Redesigning a minibinder against an RsmF C-terminal domain protein, one round at a time

The target is the RsmF rRNA methyltransferase first C-terminal domain-containing protein from Eubacteriales.

Target sequence: PFKPEKPAKPCKEWLEFAGKYFPALADRPLLKAGELLLLPPETPLPPHKLRVMRCGVAAGTVQKNRFVPAHHLFTAFGHTCTNQERLTLDDERTAAWLRGEEIEARTAENGWCCVLVDGFSLGAGKVSGGKVKNHYPKALRNLK

Starting 82-residue minibinder, the first template: SLFEEFRGNLSAEERRAALQQLIDEMAEENGIEDVDVGNMSVQEMFEFALANVHKLTDSQKELLVILIGAHTLQEELDLREQ

Computed backbone of the complex, before any changes:
Amino acid sequence: PFKPEKPAKPCKEWLEFAGKYFPALADRPLLKAGELLLLPPETPLPPHKLRVMRCGVAAGTVQKNRFVPAHHLFTAFGHTCTNQERLTLDDERTAAWLRGEEIEARTAENGWCCVLVDGFSLGAGKVSGGKVKNHYPKALRNLK
Amino acid sequence: SLFEEFRGNLSAEERRAALQQLIDEMAEENGIEDVDVGNMSVQEMFEFALANVHKLTDSQKELLVILIGAHTLQEELDLREQ
């Protein structure tokens, strides 16, 4: 069930995470719905092109003194992520990623990253051991 | 923009149809026969298009990127609503 959003004070875990991966977002105000931290819309959309996606972008939660980012953060703001694995349509890793598989890390460093195809975010990855692990979307692997 | 309009305003059925049409057009343009797009899943269609990326026109490549992005975003949103 969706809980009402209310202002949240900045926390050390978010500030450290955002400072490293999403510095453009570190100064943004936060909302909280239950344990979930959210970023409110920053800029009004043009009226004639307005599509209301959702109120606020899910940023993540704090678990055991660590910020655990939401996948939505990466799909919404991944182009600003400091740690990116950039694919192209002809990269053999693109189909593998869409199947939900791990792919080789060629540019991203260990830690959280955004995986993109031709600049369009496909979501969050987690880099370790030379691989980008497909961290969230199981539905991509279960398409029939 | 057109990119934003396609990504945000198309239903899942419309996006699937656009992907089918992209594949059918590429196949016709390149003399590829026996492509049964109607029986492919969306994942199979993406994989087929990616395997033939060098046969796509620039416009078809742009559309493919839009469709991949829209599909991935919609799947994430759907999972969160479950």
């Amino acid at each position: 069930p969706f809980k009402p959003e209310k202002p949240a004070k900045p926390c050390k875990e978010w500030l450290e995470f955002a400072g490293k991966y999403f510095p453009a977002l570190a100064d943004r105000p936060l909302l909280k719905a239950g344990e979930l931290l959210l970023l409110p819309p920053e800029t009004p959309l043009p009226p004639h092109k307005l599509r209301v996606m959702r109120c606020g972008v899910a940023a993540g939660t704090v678990q055991k003194n660590r910020f655990v980012p939401a996948h939505h953060l990466f799909t919404a703001f991944g182009h600003t992520c400091t740690n990116q694995e950039r694919l192209t349509l002809d990269d053999e890793r693109t189909a593998a990623w869409l199947r939900g598989e791990e792919i080789e890390a060629r540019t991203a460093e260990n830690g959280w990253c955004c995986v993109l195809v031709d600049g369009f975010s496909l979501g969050a990855g987690k880099v370790s051991g030379g691989k980008v692990k497909n961290h969230y979307p199981k539905a991509l692997r279960n398409l029939k | 923009s057109l990119f934003e309009e396609f990504r945000g305003n198309l239903s899942a059925e419309e996006r699937r149809a656009a992907l089918q049409q992209l594949i059918d057009e590429m196949a016709e343009e390149n003399g590829i026969e026996d492509v049964d797009v109607g029986n492919m899943s969306v994942q199979e269609m993406f994989e087929f298009a990616l395997a033939n990326v060098h046969k796509l026109t620039d416009s078809q490549k742009e559309l493919l990127v839009i469709l991949i992005g829209a599909h991935t975003l919609q799947e994430e949103l759907d999972l969160r609503e479950q």

All structures and binding effects described here were computed, not measured in a laboratory.

1. The first substitution was alanine 12 to proline, in the binder's helix 2. The predicted effect was neutral, so the starting design stayed the template. Neither the old alanine nor the new proline had a steady contact with the target, although the modelled pose shifted. A position facing away from the interface has little direct influence on it, which probably explains the flat result.

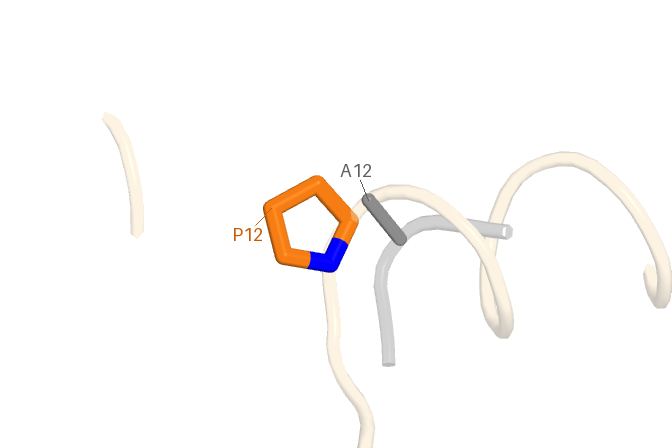
Close-up of alanine 12 to proline, with the old side chain in gray and the new one in orange; no target residue (blue) is close enough to be drawn. The close-ups each come from a single predicted structure, whose polar contacts are dashed; the discussion ignores those that don't recur across predictions.

2. Next came glutamate 4 to aspartate, in the binder's helix 1. It scored level with the template, which was kept. Both side chains are acidic, aspartate being the shorter, and neither made a steady contact with the target. With the charge preserved and no contact at stake, a neutral prediction is unsurprising, even though the pose moved somewhat.

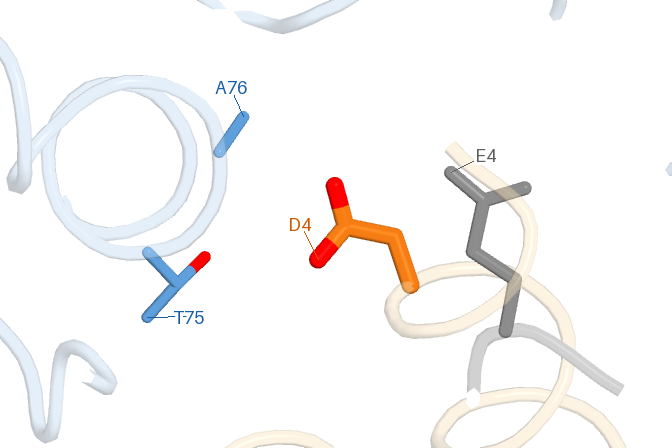
Close-up of glutamate 4 to aspartate, with the old binder laid onto the new pose and target residues Thr75 and Ala76 drawn.

3. This round paired glycine 8 to threonine, in a binder loop, with histidine 71 to glutamine, in the binder's helix 4. The pair was expected to bind about as well as the template, which went forward unchanged. Glycine 8 had only grazed the target's Arg51, and threonine lost even that. Glutamine 71 rested against the target's Leu143, where the binder's histidine had made no steady contact, and the binder's Glu75 newly touched the target's Ala139 and Leu143. In exchange, the binder's Gln43 came away from the target's Leu98. Gains at one edge may have been offset by that loss, but the pairing prevents a separate verdict on either substitution.

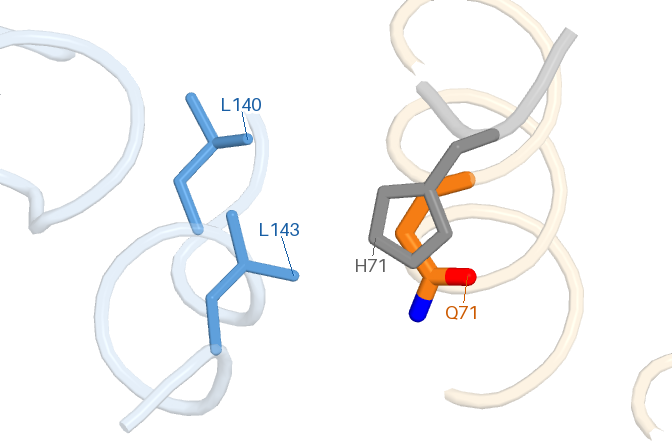
Close-up of histidine 71 to glutamine, with target residues Leu140 and Leu143 drawn.

4. Serine 41 to threonine was tried in the loop before the binder's helix 3. In silico it neither outperformed nor underperformed the template, so serine remained. Threonine keeps the hydroxyl and adds a methyl group. It packed against the target's Lys144, which serine had not steadily touched, and the binder's Thr72 also reached the target's Tyr136. The extra contacts brought no predicted gain; perhaps a single methyl group adds too little surface to matter by itself.

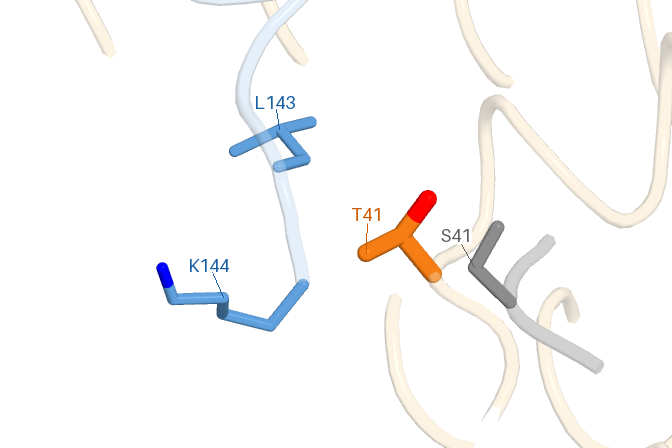
Close-up of serine 41 to threonine, with target residues Leu143 and Lys144 drawn.

5. Glutamate 76 to alanine removed a charged side chain from the binder's helix 4. By the score it was neither superior nor inferior, and the template was retained. Glutamate had packed against the target's His71; the much smaller alanine sat against the target's His72 and Thr75 in a shifted pose. The binder's Gln43 also lost its contact with the target's Leu98. The even result suggests that the glutamate's charge was not contributing much in this template.

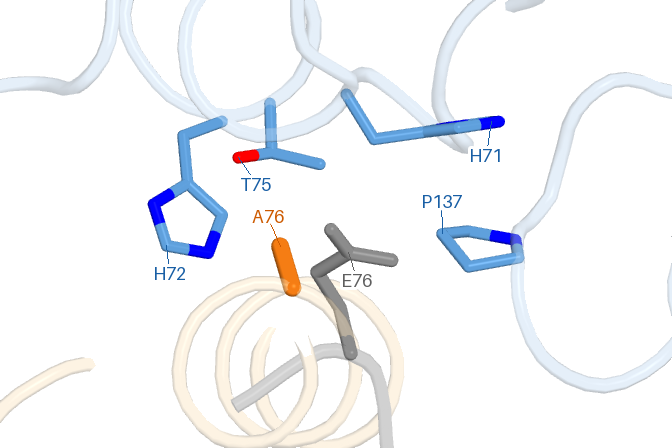
Close-up of glutamate 76 to alanine, with target residues His71, His72, Thr75 and Pro137 drawn.

6. Glycine 8 to leucine put a large nonpolar side chain into the binder loop visited in round 3. Its score was practically the same as the template's, and glycine was kept. Despite its size, leucine made only the same glancing contact with the target's Arg51. Elsewhere, the binder's Thr72 gained a contact with the target's Tyr136, while Glu47 lost its salt bridge with the target's Arg99. A nonpolar side chain has no special attraction to a charged arginine, which may be why the added bulk bought nothing.

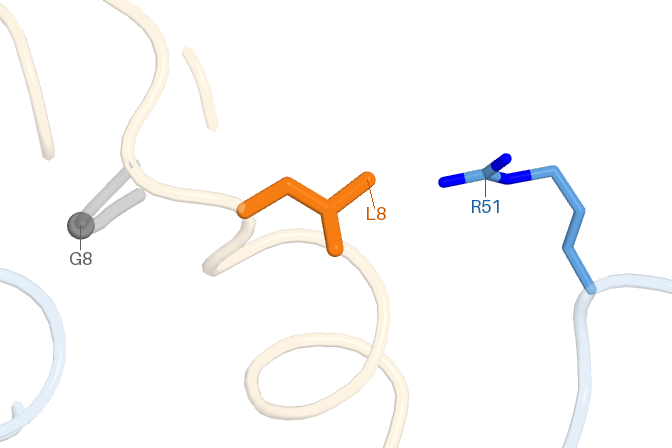
Close-up of glycine 8 to leucine, with the old binder laid onto the new pose and target residue Arg51 drawn.

7. Two substitutions were made together: phenylalanine 3 to leucine in the binder's helix 1 and isoleucine 23 to valine in helix 2. The predicted effect was again negligible, leaving the template as it was. Phenylalanine 3 had packed against the target's Phe120, and leucine, which lacks an aromatic ring, did not. Position 23 had no steady target contact before or after. The contact at position 3 was therefore probably not a major contributor, although the paired design cannot prove it.

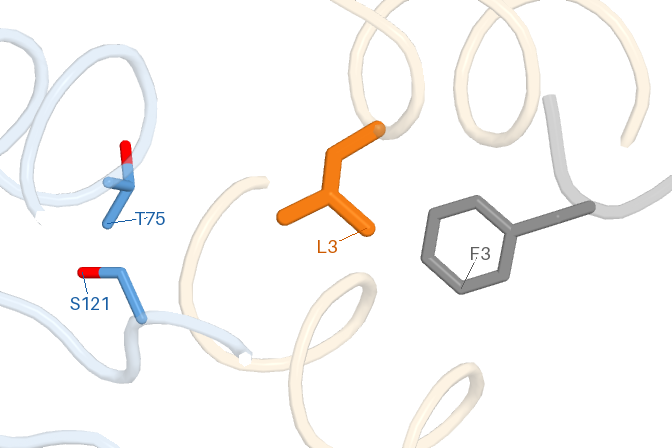
Close-up of phenylalanine 3 to leucine, with the old binder laid onto the new pose and target residues Thr75 and Ser121 drawn.

8. Alanine 70 to phenylalanine introduced an aromatic ring in the binder's helix 4. It was expected to be neither a stronger nor a weaker binder than the template, which stayed in place. Alanine had no steady target contact, and the much larger phenylalanine only brushed the target's Phe120. An aromatic side chain can add little when it is barely in contact, a likely reason for the unchanged score.

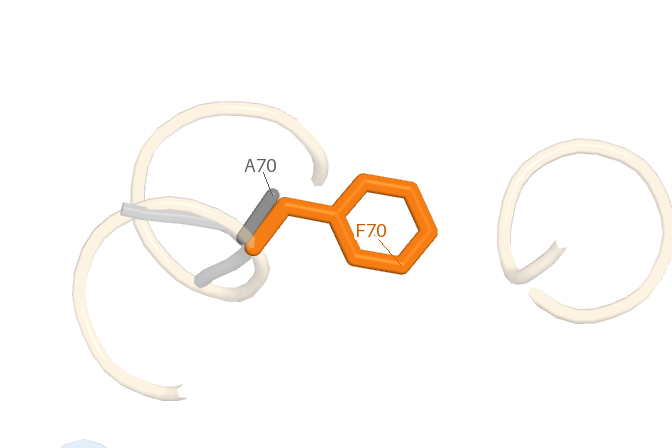
Close-up of alanine 70 to phenylalanine; no target residue is close enough to be drawn.

9. Leucine 64 to methionine exchanged one nonpolar side chain for another in the binder's helix 4. The two designs were nearly tied by the score, and leucine was retained. Both residues packed against the target's Leu89, so the nonpolar character of this contact survived, which fits the small effect. The pose did shift, and the binder's Glu47 lost its salt bridge with the target's Arg99.

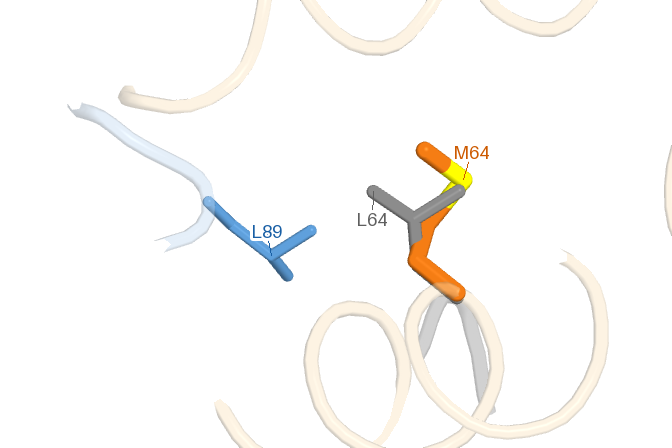
Close-up of leucine 64 to methionine, with target residue Leu89 drawn.

10. Glycine 69 to alanine added a single methyl group in the binder's helix 4. This design scored above the template and replaced it. Glycine had made no steady contact with the target, whereas alanine packed against the target's Phe120 in a shifted pose. The likely benefit is a small nonpolar contact with that aromatic ring.

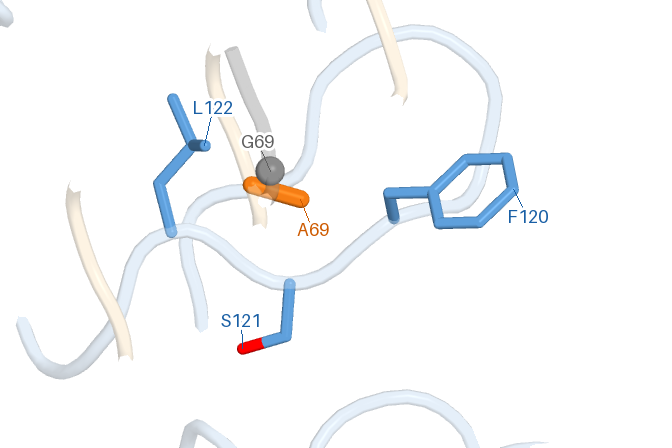
Close-up of glycine 69 to alanine, with target residues Phe120, Ser121 and Leu122 drawn.

11. Arginine 80 to methionine, near the end of the binder's helix 4, was tested on the alanine 69 design. It outperformed the template in silico and became the new one. Arginine had packed against the target's His72; the uncharged methionine gave that up and only skimmed the target's Ala58. The listed contacts do not explain the improvement, since the substitution appears to lose more than it gains.

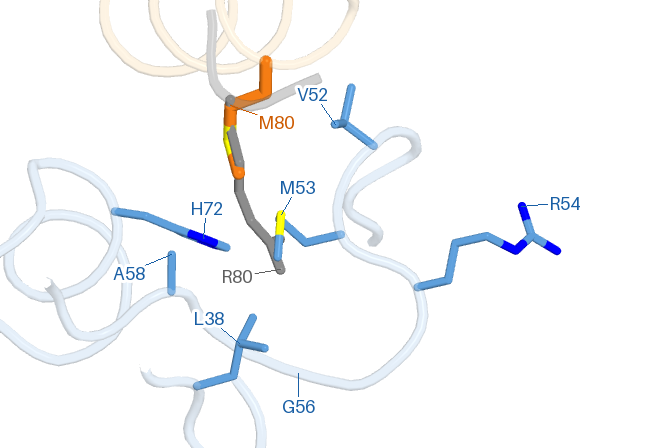
Close-up of arginine 80 to methionine, with target residues including Val52, Met53, Arg54, Ala58 and His72 drawn.

12. Lysine 61 to methionine and histidine 71 to tryptophan were combined in the binder's helix 4. The predicted effect was strongly negative, and the template was left alone. Lysine 61 had packed against the target's Leu89, while the binder's histidine 71 had no steady contact. The model could not place the altered binder reliably, so there are no trustworthy new contacts to interpret. The loss of lysine's positive charge and the arrival of a bulky tryptophan are both possible culprits, and this round cannot separate them.

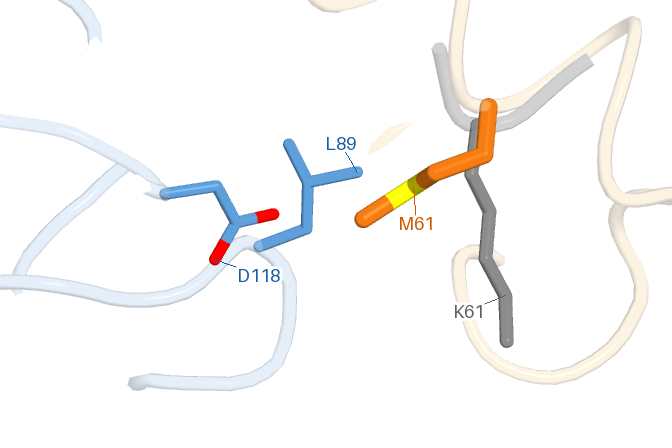
Close-up of lysine 61 to methionine, with the variant laid onto the earlier design's pose and target residues Leu89 and Asp118 drawn.

13. Glutamate 81 to methionine replaced an acidic side chain near the binder's C-terminus. It scored about even with the template, which was not replaced. Glutamate had lightly touched the target's Val52; methionine lightly touched Arg51, Val52 and Met53. Meanwhile, the binder's Ile66 lost its packing against the target's Phe120. Slight contacts at the edge may simply have been too weak to shift the prediction.

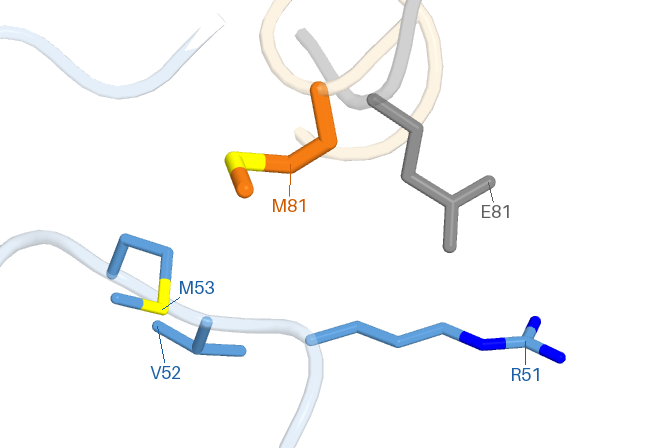
Close-up of glutamate 81 to methionine, with target residues Arg51, Val52 and Met53 drawn.

14. Glutamine 43 to leucine, in the binder's helix 3, was joined by valine 65 to threonine, in helix 4. Together they were superior to the template by the score, and both were carried forward. Leucine 43 kept glutamine's contacts with the target's Leu98 and Arg99. Threonine 65 touched the target's Val117 and Phe120, whereas valine had packed against Leu89, Asp118 and Phe120. The pose shifted, and the binder's Ala69 settled against the target's Phe120. A nonpolar leucine beside the target's Leu98 is a plausible source of improvement, but the two substitutions were never tested apart.

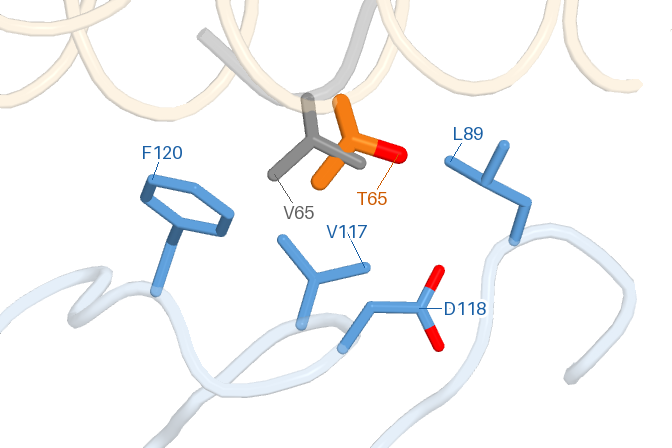
Close-up of valine 65 to threonine, with target residues Leu89, Val117, Asp118 and Phe120 drawn.

15. Three substitutions came together: serine 41 to threonine, isoleucine 66 to arginine and alanine 69 to tyrosine. The trio was expected to be a much stronger binder than the template and took its place. Tyrosine 69 packed against the target's Phe120 and Ser121, and its side chain formed a hydrogen bond with the backbone of the target's Thr75. Arginine 66 lost isoleucine's contact with Phe120, while threonine 41 only brushed the target's Leu143 and Lys144. Elsewhere, the binder's Arg16 bonded to the backbone of the target's Lys144, and Thr72 bonded to the target's Tyr136. Two contacts disappeared: the binder's Thr65 with Val117 and Ile68 with Leu122. Tyrosine's mix of aromatic surface and polar hydroxyl suits its new contacts, but the gain belongs to the trio as a whole.

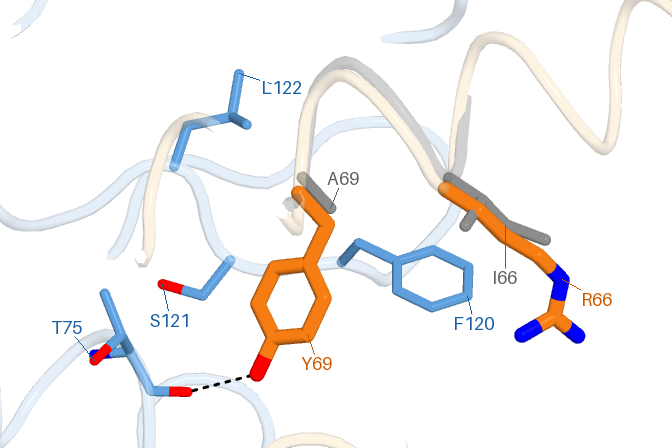
Close-up of alanine 69 to tyrosine and isoleucine 66 to arginine, with target residues Thr75, Phe120, Ser121 and Leu122 drawn.

16. Lysine 61 to tyrosine revisited a position in the binder's helix 4. This variant scored below the template and was not adopted. Tyrosine seemed well connected: it packed against the target's Leu89 and Asp118 and formed hydrogen bonds with Asp118 and the backbone of Leu89. The binder's Glu76 also bonded to the backbone of the target's His72. More contacts did not mean a better prediction. One possible reason is the loss of lysine's positive charge near the acidic Asp118, a loss shared with the methionine variant in round 12.

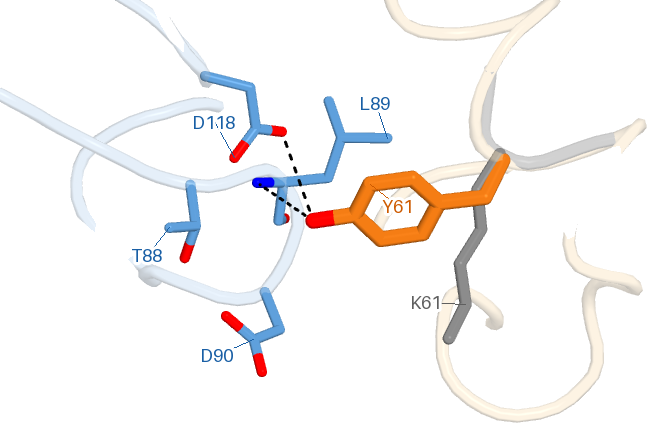
Close-up of lysine 61 to tyrosine, with target residues Thr88, Leu89, Asp90 and Asp118 drawn.

The overall best is the design from round 15, which scored far above the starting minibinder. It carries threonine 41, leucine 43, threonine 65, arginine 66, tyrosine 69 and methionine 80.

Final minibinder sequence: SLFEEFRGNLSAEERRAALQQLIDEMAEENGIEDVDVGNMTVLEMFEFALANVHKLTDSQKELLTRLIYAHTLQEELDLMEQ

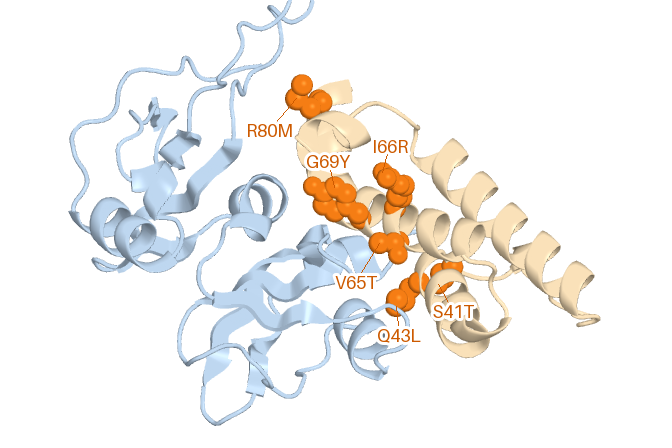
The whole final complex, with the target in pale blue, the binder in pale orange and the side chains that differ from the start shown as orange spheres.

What does this target want from a binder? The predictions favor a nonpolar core with polar contacts around it. In the final model, binder residues Leu43, Phe46, Leu50, Val53, Leu64 and Ile68 cover a patch that includes the target's Leu89, Ala95 and Leu98. Medium-sized nonpolar side chains suit these positions. At position 64, methionine did as well as leucine; at 43, leucine was favored only alongside threonine 65.

Position 69 faces the target's Phe120. Alanine was predicted to improve on glycine by itself, and tyrosine belonged to the much stronger trio. Some side chain is therefore preferable to none, and an aromatic one with a hydroxyl is a promising choice. Aromatic bulk is not useful everywhere nearby: phenylalanine at position 70 gained nothing.

Charged and polar contacts frame this core. In the final model, the binder's Glu47 pairs with the target's Arg99 and Glu76 with Arg54, while Arg16 bonds to the backbone of Lys144 and Thr72 to Tyr136. Acidic side chains suit the two arginines, though alanine at 76 was neutral in the early template, before the Arg54 salt bridge appeared.

Lysine is the safest choice at position 61. Tyrosine was predicted to be worse there, and methionine failed alongside tryptophan 71. That pair is best avoided, though tryptophan's own effect remains unknown. At position 80, methionine was favored over arginine for reasons the contacts do not reveal. Substitutions at positions 4, 8, 12 and 81 offered little. The broader lesson is to favor side chains whose chemistry matches the surface they meet, and not to judge a design by its number of contacts.